# Nanobody variants against a bacterial mRNA interferase

Target, a bacterial mRNA interferase: MVSARVANIRRYGLYWANLDPTRGSEIAKTRPVLVVSPDAMNQRVDTVVVCPLTSQLHPQWASRVACDCDGRPSEVAVDQIRTVSKSRLGKTLGKLDSATAAEVRAVIRLLYAEI

Starting nanobody binder, numbered sequentially along the chain: EVQLVESGGGLVQPGGSLRLSCAASGFNFDIIVMSWVRQAPGKGLEWVATIDYDGSSTDYVDSVKGRFTISRDNAKKSLYLQMNSLRAEDTAVYYCAKPDWDKPDYIYRGQGTLVTVSS

Predicted structure:
């Protein structure tokens, strides 16, 4: 088996993550996740905040950010934002492009802003 | 379509050097982690080296540390492996590799380039 060994966890980095066990409608299984926590936090604690990527598209949902991930239509599921242990993160995949990362920040603010 | 084309292999004496190149197309190379893997005759694939998308972090299998250097040029969509102090055990087909987002243990690779280290 061939494995990647680069383990630096950085904001807007994409990593394989094992999200099991989960409950209900939580996005489960091994899949790419986007780190959204700032690097100051990522360097200091054993957890990170992530949003999973999914190919189950809901383009009408304001909580989803479209992305072209590995040549496939995908979404960053900001509605599934969660804290995970760094131990759940596996191989690095790369990073999200800057324009899409800005959209993710905007959606995070939308979901948590007081009306 | 993902395309990875390796080049720069050849016959070299022990202690010699080679520089491998990989031309990448069909995906956004600038945001993807890249690796070199190799396959010695009659053996399975072995991971050799990995470089993060911006070149900021690298890692190597222990047997090549201090002898091999992975690098990338995102403007040219190219990945490189500088191999110094070559040994007979480095004889292999070398592949440029990109991860697959559907299958976590699966990689895309090119046709490979043969490196033969022999007296």
């Amino acid at each position: 088996m061939v494995s990647a060994r680069v383990a630096n966890i950085r904001r807007y980095g994409l990593y394989w993550a094992n999200l099991d066990p989960t409950r209900g409608s939580e996005i489960a299984k091994t899949r790419p996740v986007l780190v959204v926590s700032p690097d100051a936090m990522n360097q200091r604690v054993d957890t990170v905040v992530v949003c999973p990527l999914t190919s189950q598209l809901h383009p009408q949902w304001a909580s989803r950010v479209a992305c072209d991930c590995d040549g496939r239509p995908s979404e960053v599921a900001v509605d599934q934002i969660r804290t995970v242990s760094k131990s759940r993160l596996g191989k690095t995949l790369g990073k999200l492009d800057s324009a899409t990362a800005a959209e993710v920040r905007a959606v995070i603010r939308l979901l948590y802003a007081e009306i | 379509e993902v395309q990875l084309v390796e080049s720069g292999g050849g016959l070299v004496q022990p202690g010699g050097s080679l520089r491998l190149s990989c031309a990448a197309s069909g995906f956004n190379f600038d945001i993807i982690v890249m690796s070199w893997v190799r396959q010695a005759p009659g053996k399975g694939l072995e991971w050799v080296a990995t470089i993060d998308y911006d070149g900021s972090s690298t890692d190597y299998v222990d047997s090549v540390k201090g002898r091999f250097t992975i690098s990338r040029d995102n403007a040219k969509k190219s990945l490189y492996l500088q191999m110094n102090s070559l040994r007979a055990e480095d004889t292999a087909v070398y592949y440029c590799a990109k991860p697959d987002w559907d299958k976590p243990d699966y990689i895309y690779r090119g046709q490979g380039t043969l490196v033969t280290v022999s007296s």

All structures and outcomes described here are computed predictions, and none has been measured.

## The CDR loops at the target's Arg10 and Lys91 to Lys95

What does Y53D+P99Y do to the starting design? The binder's Tyr53, in CDR2, hydrogen-bonds to the target's Arg10 and rests against Arg10, Gly94 and Lys95. Pro99, in CDR3, lies against the target's Leu93.

Result: The pair is predicted to impair binding severely, and the start remains the current lead. The variant cannot be placed reliably on the target. Losing the ring at 53 or crowding position 99 could each be responsible.

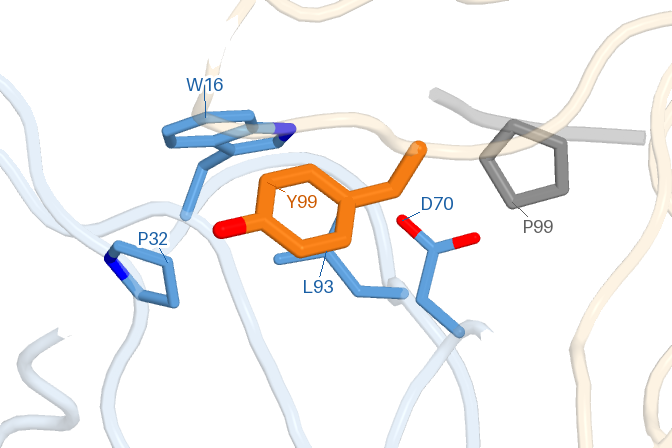
P99Y, with the old side chain gray, the new one orange and the target's Trp16, Pro32, Asp70 and Leu93 blue. Each close-up shows one of several predicted models, with close polar atoms joined by dashes; the discussion ignores those that don't recur across predictions.

How does I31V fare? Ile31, in CDR1, makes a backbone-to-backbone hydrogen bond with the target's Lys95.

Result: Predicted affinity is about the same, so Ile31 stays. Valine keeps the bond and leans on Lys95, while the binder's Ser57 loses a hydrogen bond to the target's Asn8. A similar branched side chain probably supports the backbone pairing equally well.

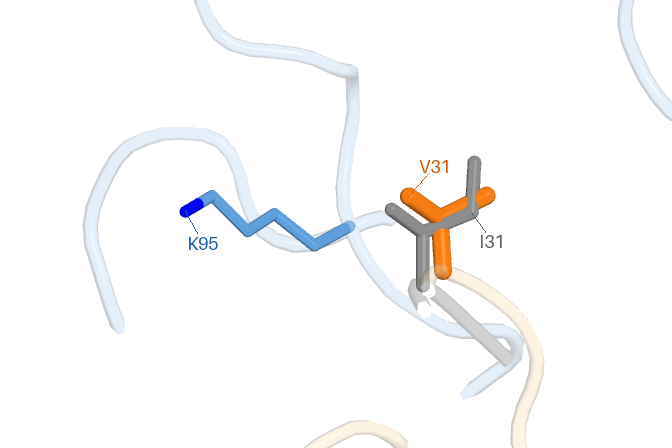
I31V beside the target's Lys95.

What follows from D105A? Asp105, in CDR3, forms a salt bridge with the target's Lys91.

Result: The modelled interaction gets much weaker, with no dependable structure of the complex, and Asp105 is retained. Alanine cannot form the bridge, but the cost could also come from altering the loop's charge or shape.

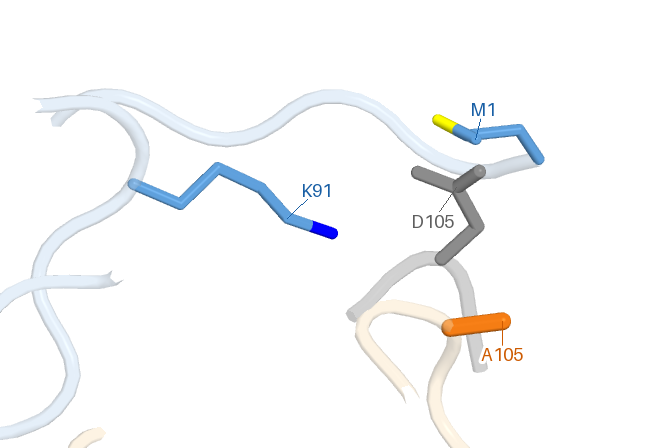
D105A with the target's Met1 and Lys91.

## CDR3 and the target's Cys69 to Arg72

What is the effect of D102E? The binder's Asp102 sits against the target's Arg72, and glutamate carries the same charge on a longer side chain.

Result: Predicted affinity rises, and this variant becomes the current lead. Glu102 still lies against Arg72, and the binder's Ile107 now meets the target's Val2. The extra reach may place the acid more comfortably, although the contacts at 102 show no clear difference.

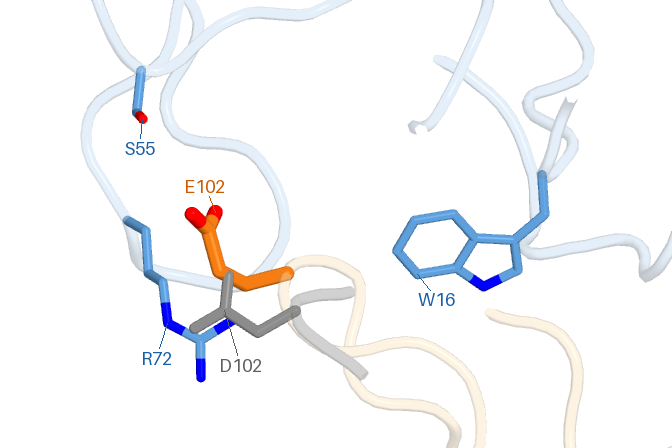
D102E among the target's Trp16, Ser55 and Arg72.

How does I31R+E102D+I107L compare? In the current lead, Ile31 both pairs with and rests on the target's Lys95. In CDR3, Glu102 touches the target's Arg72 and Ile107 the target's Val2.

Result: This combination is expected to hurt greatly and is dropped. No trustworthy binding arrangement emerges. It undoes the preceding gain and puts a positive charge near Lys95, either of which might contribute.

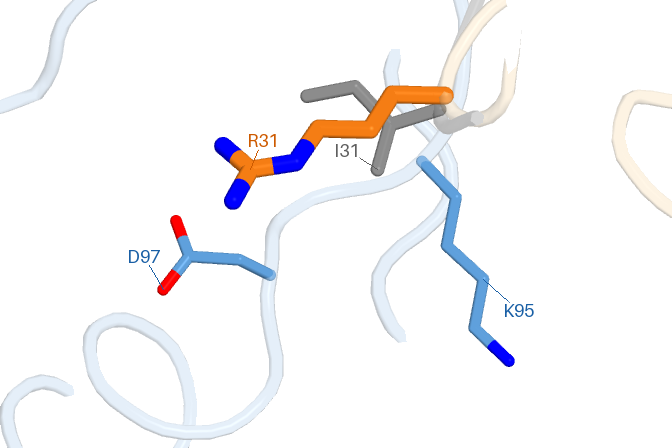
I31R near the target's Lys95 and Asp97.

What about D100M+W101I+D105W, all in CDR3? Asp100 forms a salt bridge with the target's Arg72 but lies near its like-charged Asp70. The binder's Trp101 covers the target's Leu14, Cys69, Asp70 and Leu93, with hydrogen bonds to Asp70 and the Leu93 backbone. The binder's Asp105 pairs with the target's Lys91.

Result: Predicted affinity falls sharply, leaving the current lead in place. The complex is too uncertain to interpret. Replacing Asp105 is already costly on its own, which makes D105W a suspect, but the mutations are not separated here.

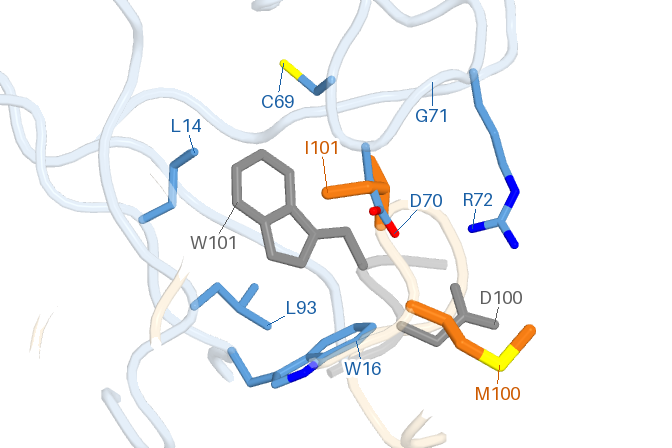
W101I+D100M overlaid on the earlier design's pose, with target residues including Leu14, Cys69, Asp70, Arg72 and Leu93.

What does D100S do alone? It places a small, neutral side chain where the binder's aspartate is attracted to the target's Arg72 and close to its Asp70.

Result: The mutation is predicted to improve binding and is carried forward. Ser100 only grazes the target's Trp16, Asp70 and Leu93, while the binder's Ile31 gains contact with the target's Asp97. The binder's Trp101 and Tyr108 lose hydrogen bonds to the target's Leu93 and Arg72, respectively. Relief of the repulsion from Asp70 probably outweighs these losses and the missing salt bridge.

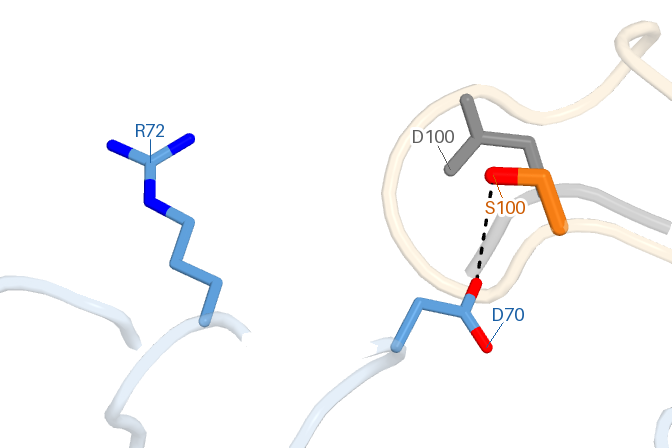
D100S beside the target's Asp70 and Arg72.

What happens with V33I+S57D+W101M? Val33, in CDR1, touches the target's Thr92 and Leu93 and pairs with the Leu93 backbone. Ser57, in CDR2, has no consistent partner, and the binder's Trp101 covers the target's Leu14, Cys69, Asp70 and Leu93.

Result: The modelled interaction is about as strong as before, and the variant is not adopted. Ile33 gives up Thr92 and Met101 gives up Leu14, but both keep their backbone hydrogen bonds. The binder's Tyr53 loses the target's Arg10 and Gly94. Meanwhile, the binder's Val2 and Phe27 reach the target's Asp70, and the binder's Asn28 bonds to the target's Asp68. Gains and losses may cancel.

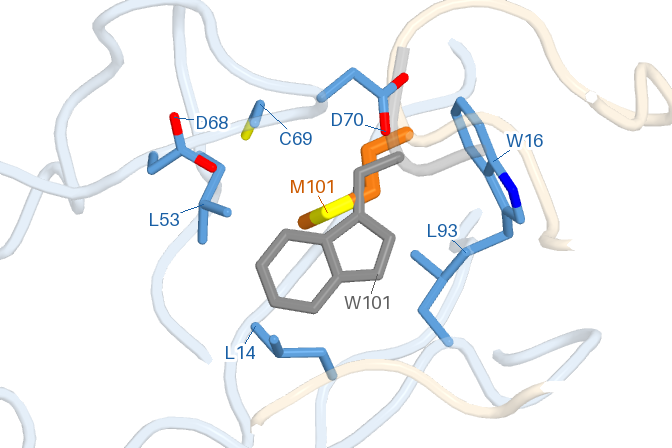
W101M with target residues including Leu14, Cys69, Asp70 and Leu93.

How does E102T+K103D turn out? In CDR3, Glu102 now has a salt bridge with the target's Arg72 as well as lying against it, while Lys103 just brushes the target's Trp16.

Result: The modelled interaction gets stronger, and both mutations join the current lead. Thr102 nestles against the target's Cys69 and Arg72, and Asp103 still only brushes Trp16. The binder's Ser100 gains a backbone hydrogen bond to Trp16, while its Ile31 loses the target's Asp97 and its Asp105 loses the bridge to the target's Lys91. That bridge is therefore apparently dispensable here. The loop may sit better overall, but neither mutation can be credited alone.

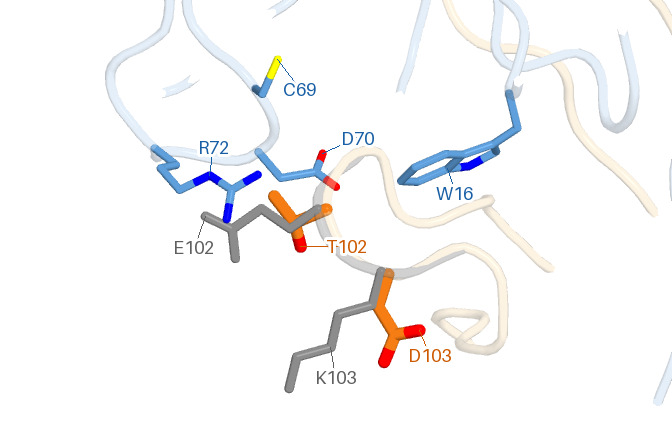
E102T+K103D with the target's Trp16, Cys69, Asp70 and Arg72.

## Around the target's N-terminal stretch, Trp16 and Lys95

What comes of T50Q? Thr50, in CDR2, makes only glancing contact with the target's Ala4 and Val6.

Result: Predicted affinity holds level, and Thr50 stays. Glutamine skims the target's Ala4, Arg5 and Ala7, apparently finding no firm partner despite its length.

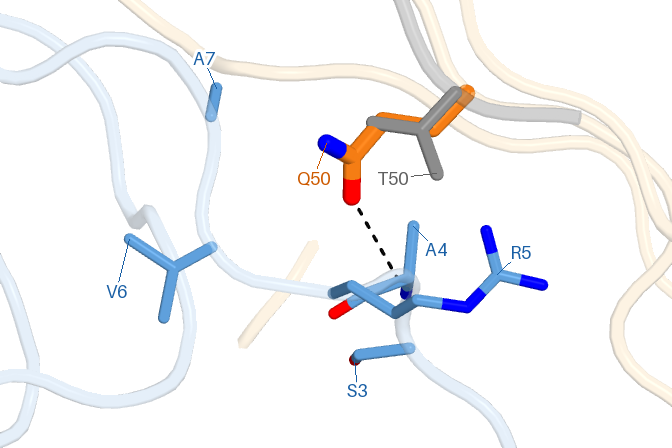
T50Q along the target's Ser3 to Ala7.

What does D103L change? It puts a hydrophobic side chain in place of the binder's Asp103, which has only faint contact with the target's Trp16.

Result: Leucine is expected to hurt badly and is rejected. The variant has no reliable placement, and the old contact does not explain so large an effect. Since both lysine and aspartate are accommodated, the loop may need a polar residue here.

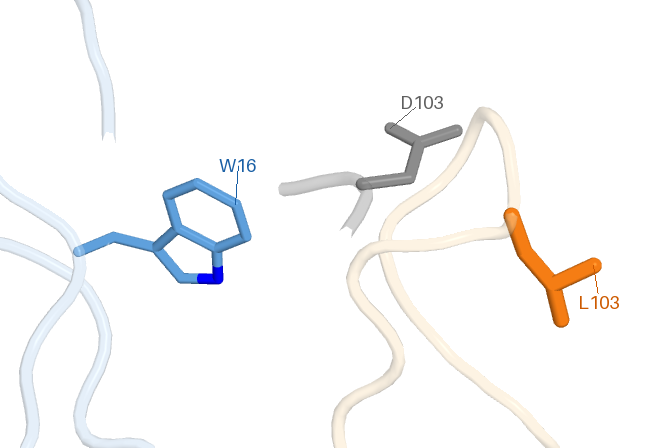
D103L overlaid on the earlier design's pose, beside the target's Trp16.

Where does I31V+D54T+Y106I stand? The binder's Ile31 pairs with and rests on the target's Lys95. Asp54, in CDR2, forms a salt bridge with the target's Arg10, and Tyr106, in CDR3, has no lasting target contact.

Result: Predicted affinity falls steeply, no clear complex emerges, and the current lead is unchanged. I31V alone is neutral in the starting design, so suspicion rests on the lost charge at 54 or a structural role for Tyr106.

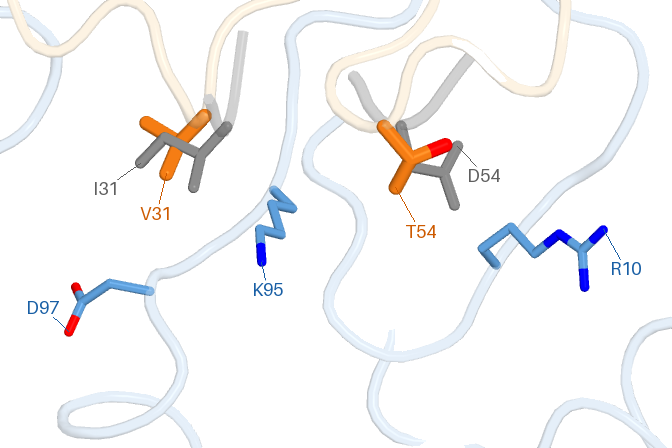
I31V+D54T with the target's Arg10, Lys95 and Asp97.

How does the design respond to S57E? The binder's Ser57 now lightly touches the target's Val6 and Ala7.

Result: Binding is predicted to stay much the same, so serine is kept. Glu57 lies against the target's Asn8 and hydrogen-bonds to its backbone and side chain. These bonds may only repay the cost of drawing a flexible, charged group away from water.

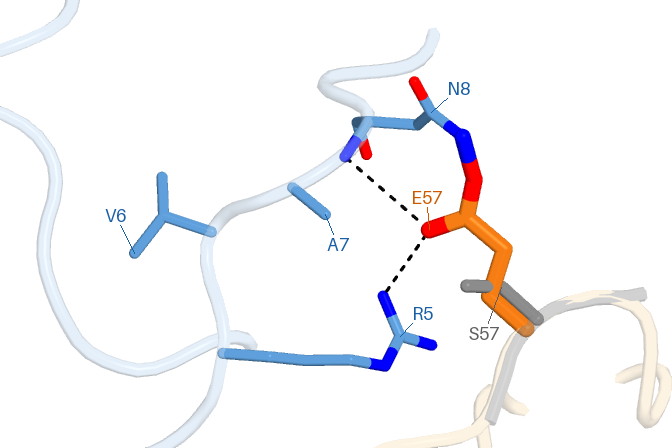
S57E beside the target's Arg5, Val6, Ala7 and Asn8.

And I31K? The binder's Ile31 holds the target's Lys95 through both packing and a backbone hydrogen bond.

Result: The modelled interaction gets far weaker, and Ile31 remains. Lys31 keeps the backbone bond but loses the packing, while the binder's Trp101 regains a hydrogen bond to the target's Leu93 backbone. Lost packing and repulsion from Lys95 are plausible causes, consistent with the tolerated valine and the poor showing of the variant containing I31R.

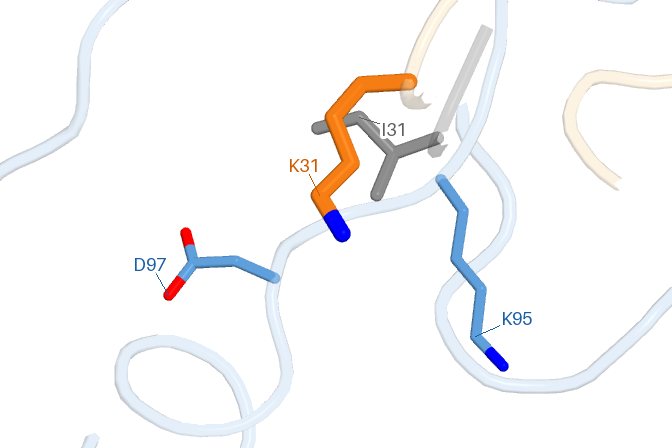
I31K near the target's Lys95 and Asp97.

## CDR3 between the target's Trp16, Cys69 and Leu93

What does D59W+W101V+P104E bring? Asp59, in CDR2, grazes the target's Arg5. The binder's Trp101 covers the target's Leu14, Cys69, Asp70 and Leu93. Pro104, in CDR3, rests on the target's Trp16 and makes a backbone hydrogen bond to its Lys91.

Result: Together they are expected to help, and the variant becomes the current lead. Trp59 finds no stable partner. Val101 loses Leu14 but keeps the other contacts, including a backbone hydrogen bond to Asp70. Glu104 lies against Trp16 and Lys91 without proline's backbone bond. The binder's Ile31 regains the target's Asp97, and the binder's Ser100 loses its bond to Trp16. An acid near Lys91 and a compact residue at 101 may suit this surface, though their separate effects are unknown.

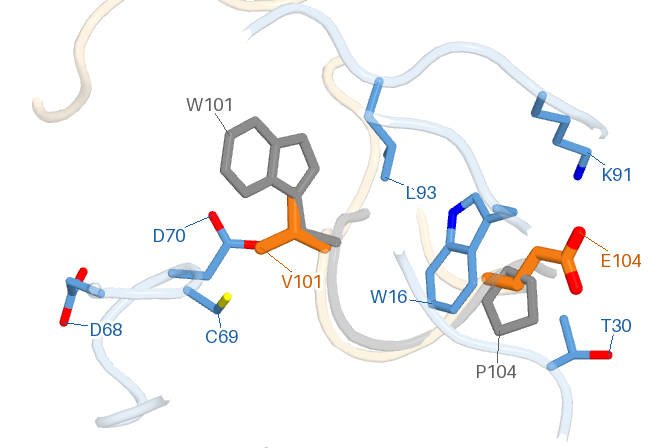
W101V+P104E with target residues including Trp16, Cys69, Asp70, Lys91 and Leu93.

How does T102N compare? The binder's Thr102 sits against the target's Cys69 and Arg72.

Result: Predicted affinity scarcely moves, and Thr102 is retained. Asparagine stays against Arg72 and hydrogen-bonds to the Cys69 backbone, seemingly an even trade of packing for a polar contact.

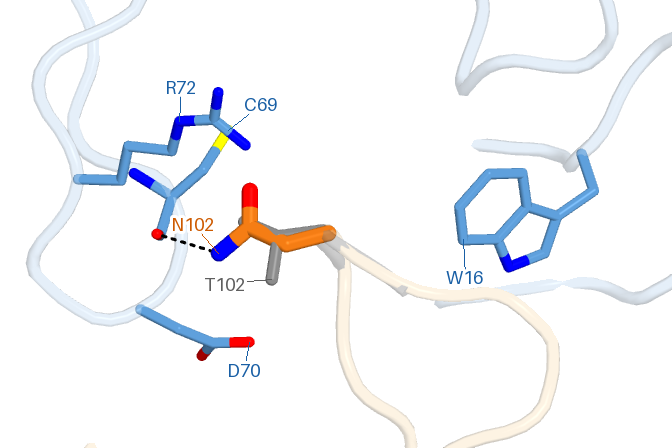
T102N among the target's Trp16, Cys69, Asp70 and Arg72.

What is the effect of V101T, which swaps a methyl for a hydroxyl? The binder's Val101 touches the target's Cys69, Asp70 and Leu93, with a backbone hydrogen bond to Asp70.

Result: It is expected neither to help nor to hurt, so valine stays. Threonine preserves the backbone bond and the contacts with Cys69 and Leu93, and replaces packing against Asp70 with a hydrogen bond. Its similar shape probably lets it fill the same space.

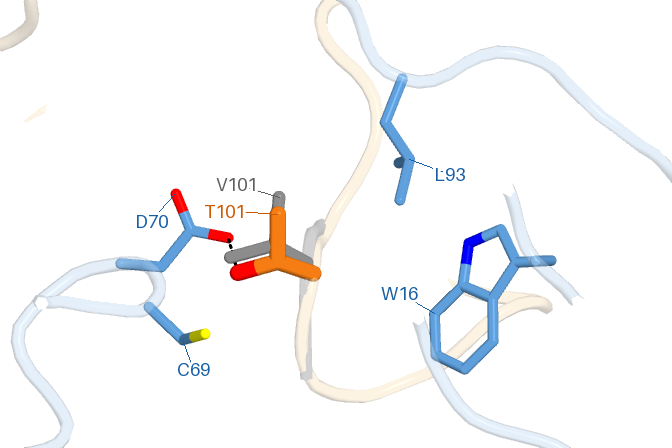
V101T with the target's Trp16, Cys69, Asp70 and Leu93.

## CDR2 around the target's Arg10

What happens with D54E? The binder's Asp54 forms a salt bridge with the target's Arg10, and glutamate extends the acid by a methylene.

Result: The mutation is predicted to impair binding and is not kept. The bridge survives, and the binder's Ser100 regains its backbone bond to the target's Trp16, but the binder's Tyr53 loses its hydrogen bond and packing with Arg10. The longer acid probably disturbs the arrangement around that arginine.

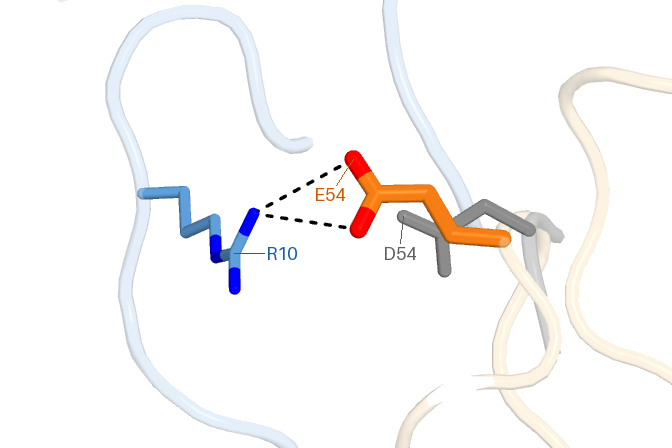
D54E beside the target's Arg10.

## What the target wants from a binder

The best design overall carries D59W+D100S+W101V+D102T+K103D+P104E and is predicted to bind far better than the start, with a confidently modelled interface.

Its sequence: EVQLVESGGGLVQPGGSLRLSCAASGFNFDIIVMSWVRQAPGKGLEWVATIDYDGSSTWYVDSVKGRFTISRDNAKKSLYLQMNSLRAEDTAVYYCAKPSVTDEDYIYRGQGTLVTVSS

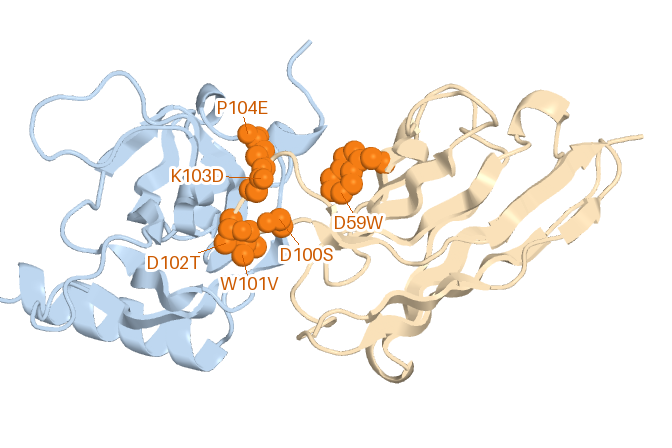
The whole final complex, with the target pale blue, the binder pale orange and side chains that differ from the start as orange spheres.

In CDR1, the predictions favor backbone pairing of Ile31 and Val33 with the target's Lys95 and Leu93, supported by branched hydrophobic side chains. In CDR2, they favor a close fit around the target's Arg10, with salt bridges from the binder's Asp52 and Asp54, hydrogen bonds from its Tyr53 and Ser56, and packing from the tyrosine.

In CDR3, Lys98 and Tyr108 meet the target's Asp70, and Pro99 rests on the target's Leu93. The favored loop has a small neutral residue at 100, valine or threonine at 101, and threonine or asparagine at 102. It also carries acids at 103 to 105, with Glu104 against the target's Trp16 and Lys91, although that glutamate is tested only in combination.

The predictions argue against a positive charge at binder position 31, a longer acid at 54, aspartate at 100 beside the target's Asp70, and nonpolar replacements at 103 or 105, positions that appear to matter even with little direct contact in the best design.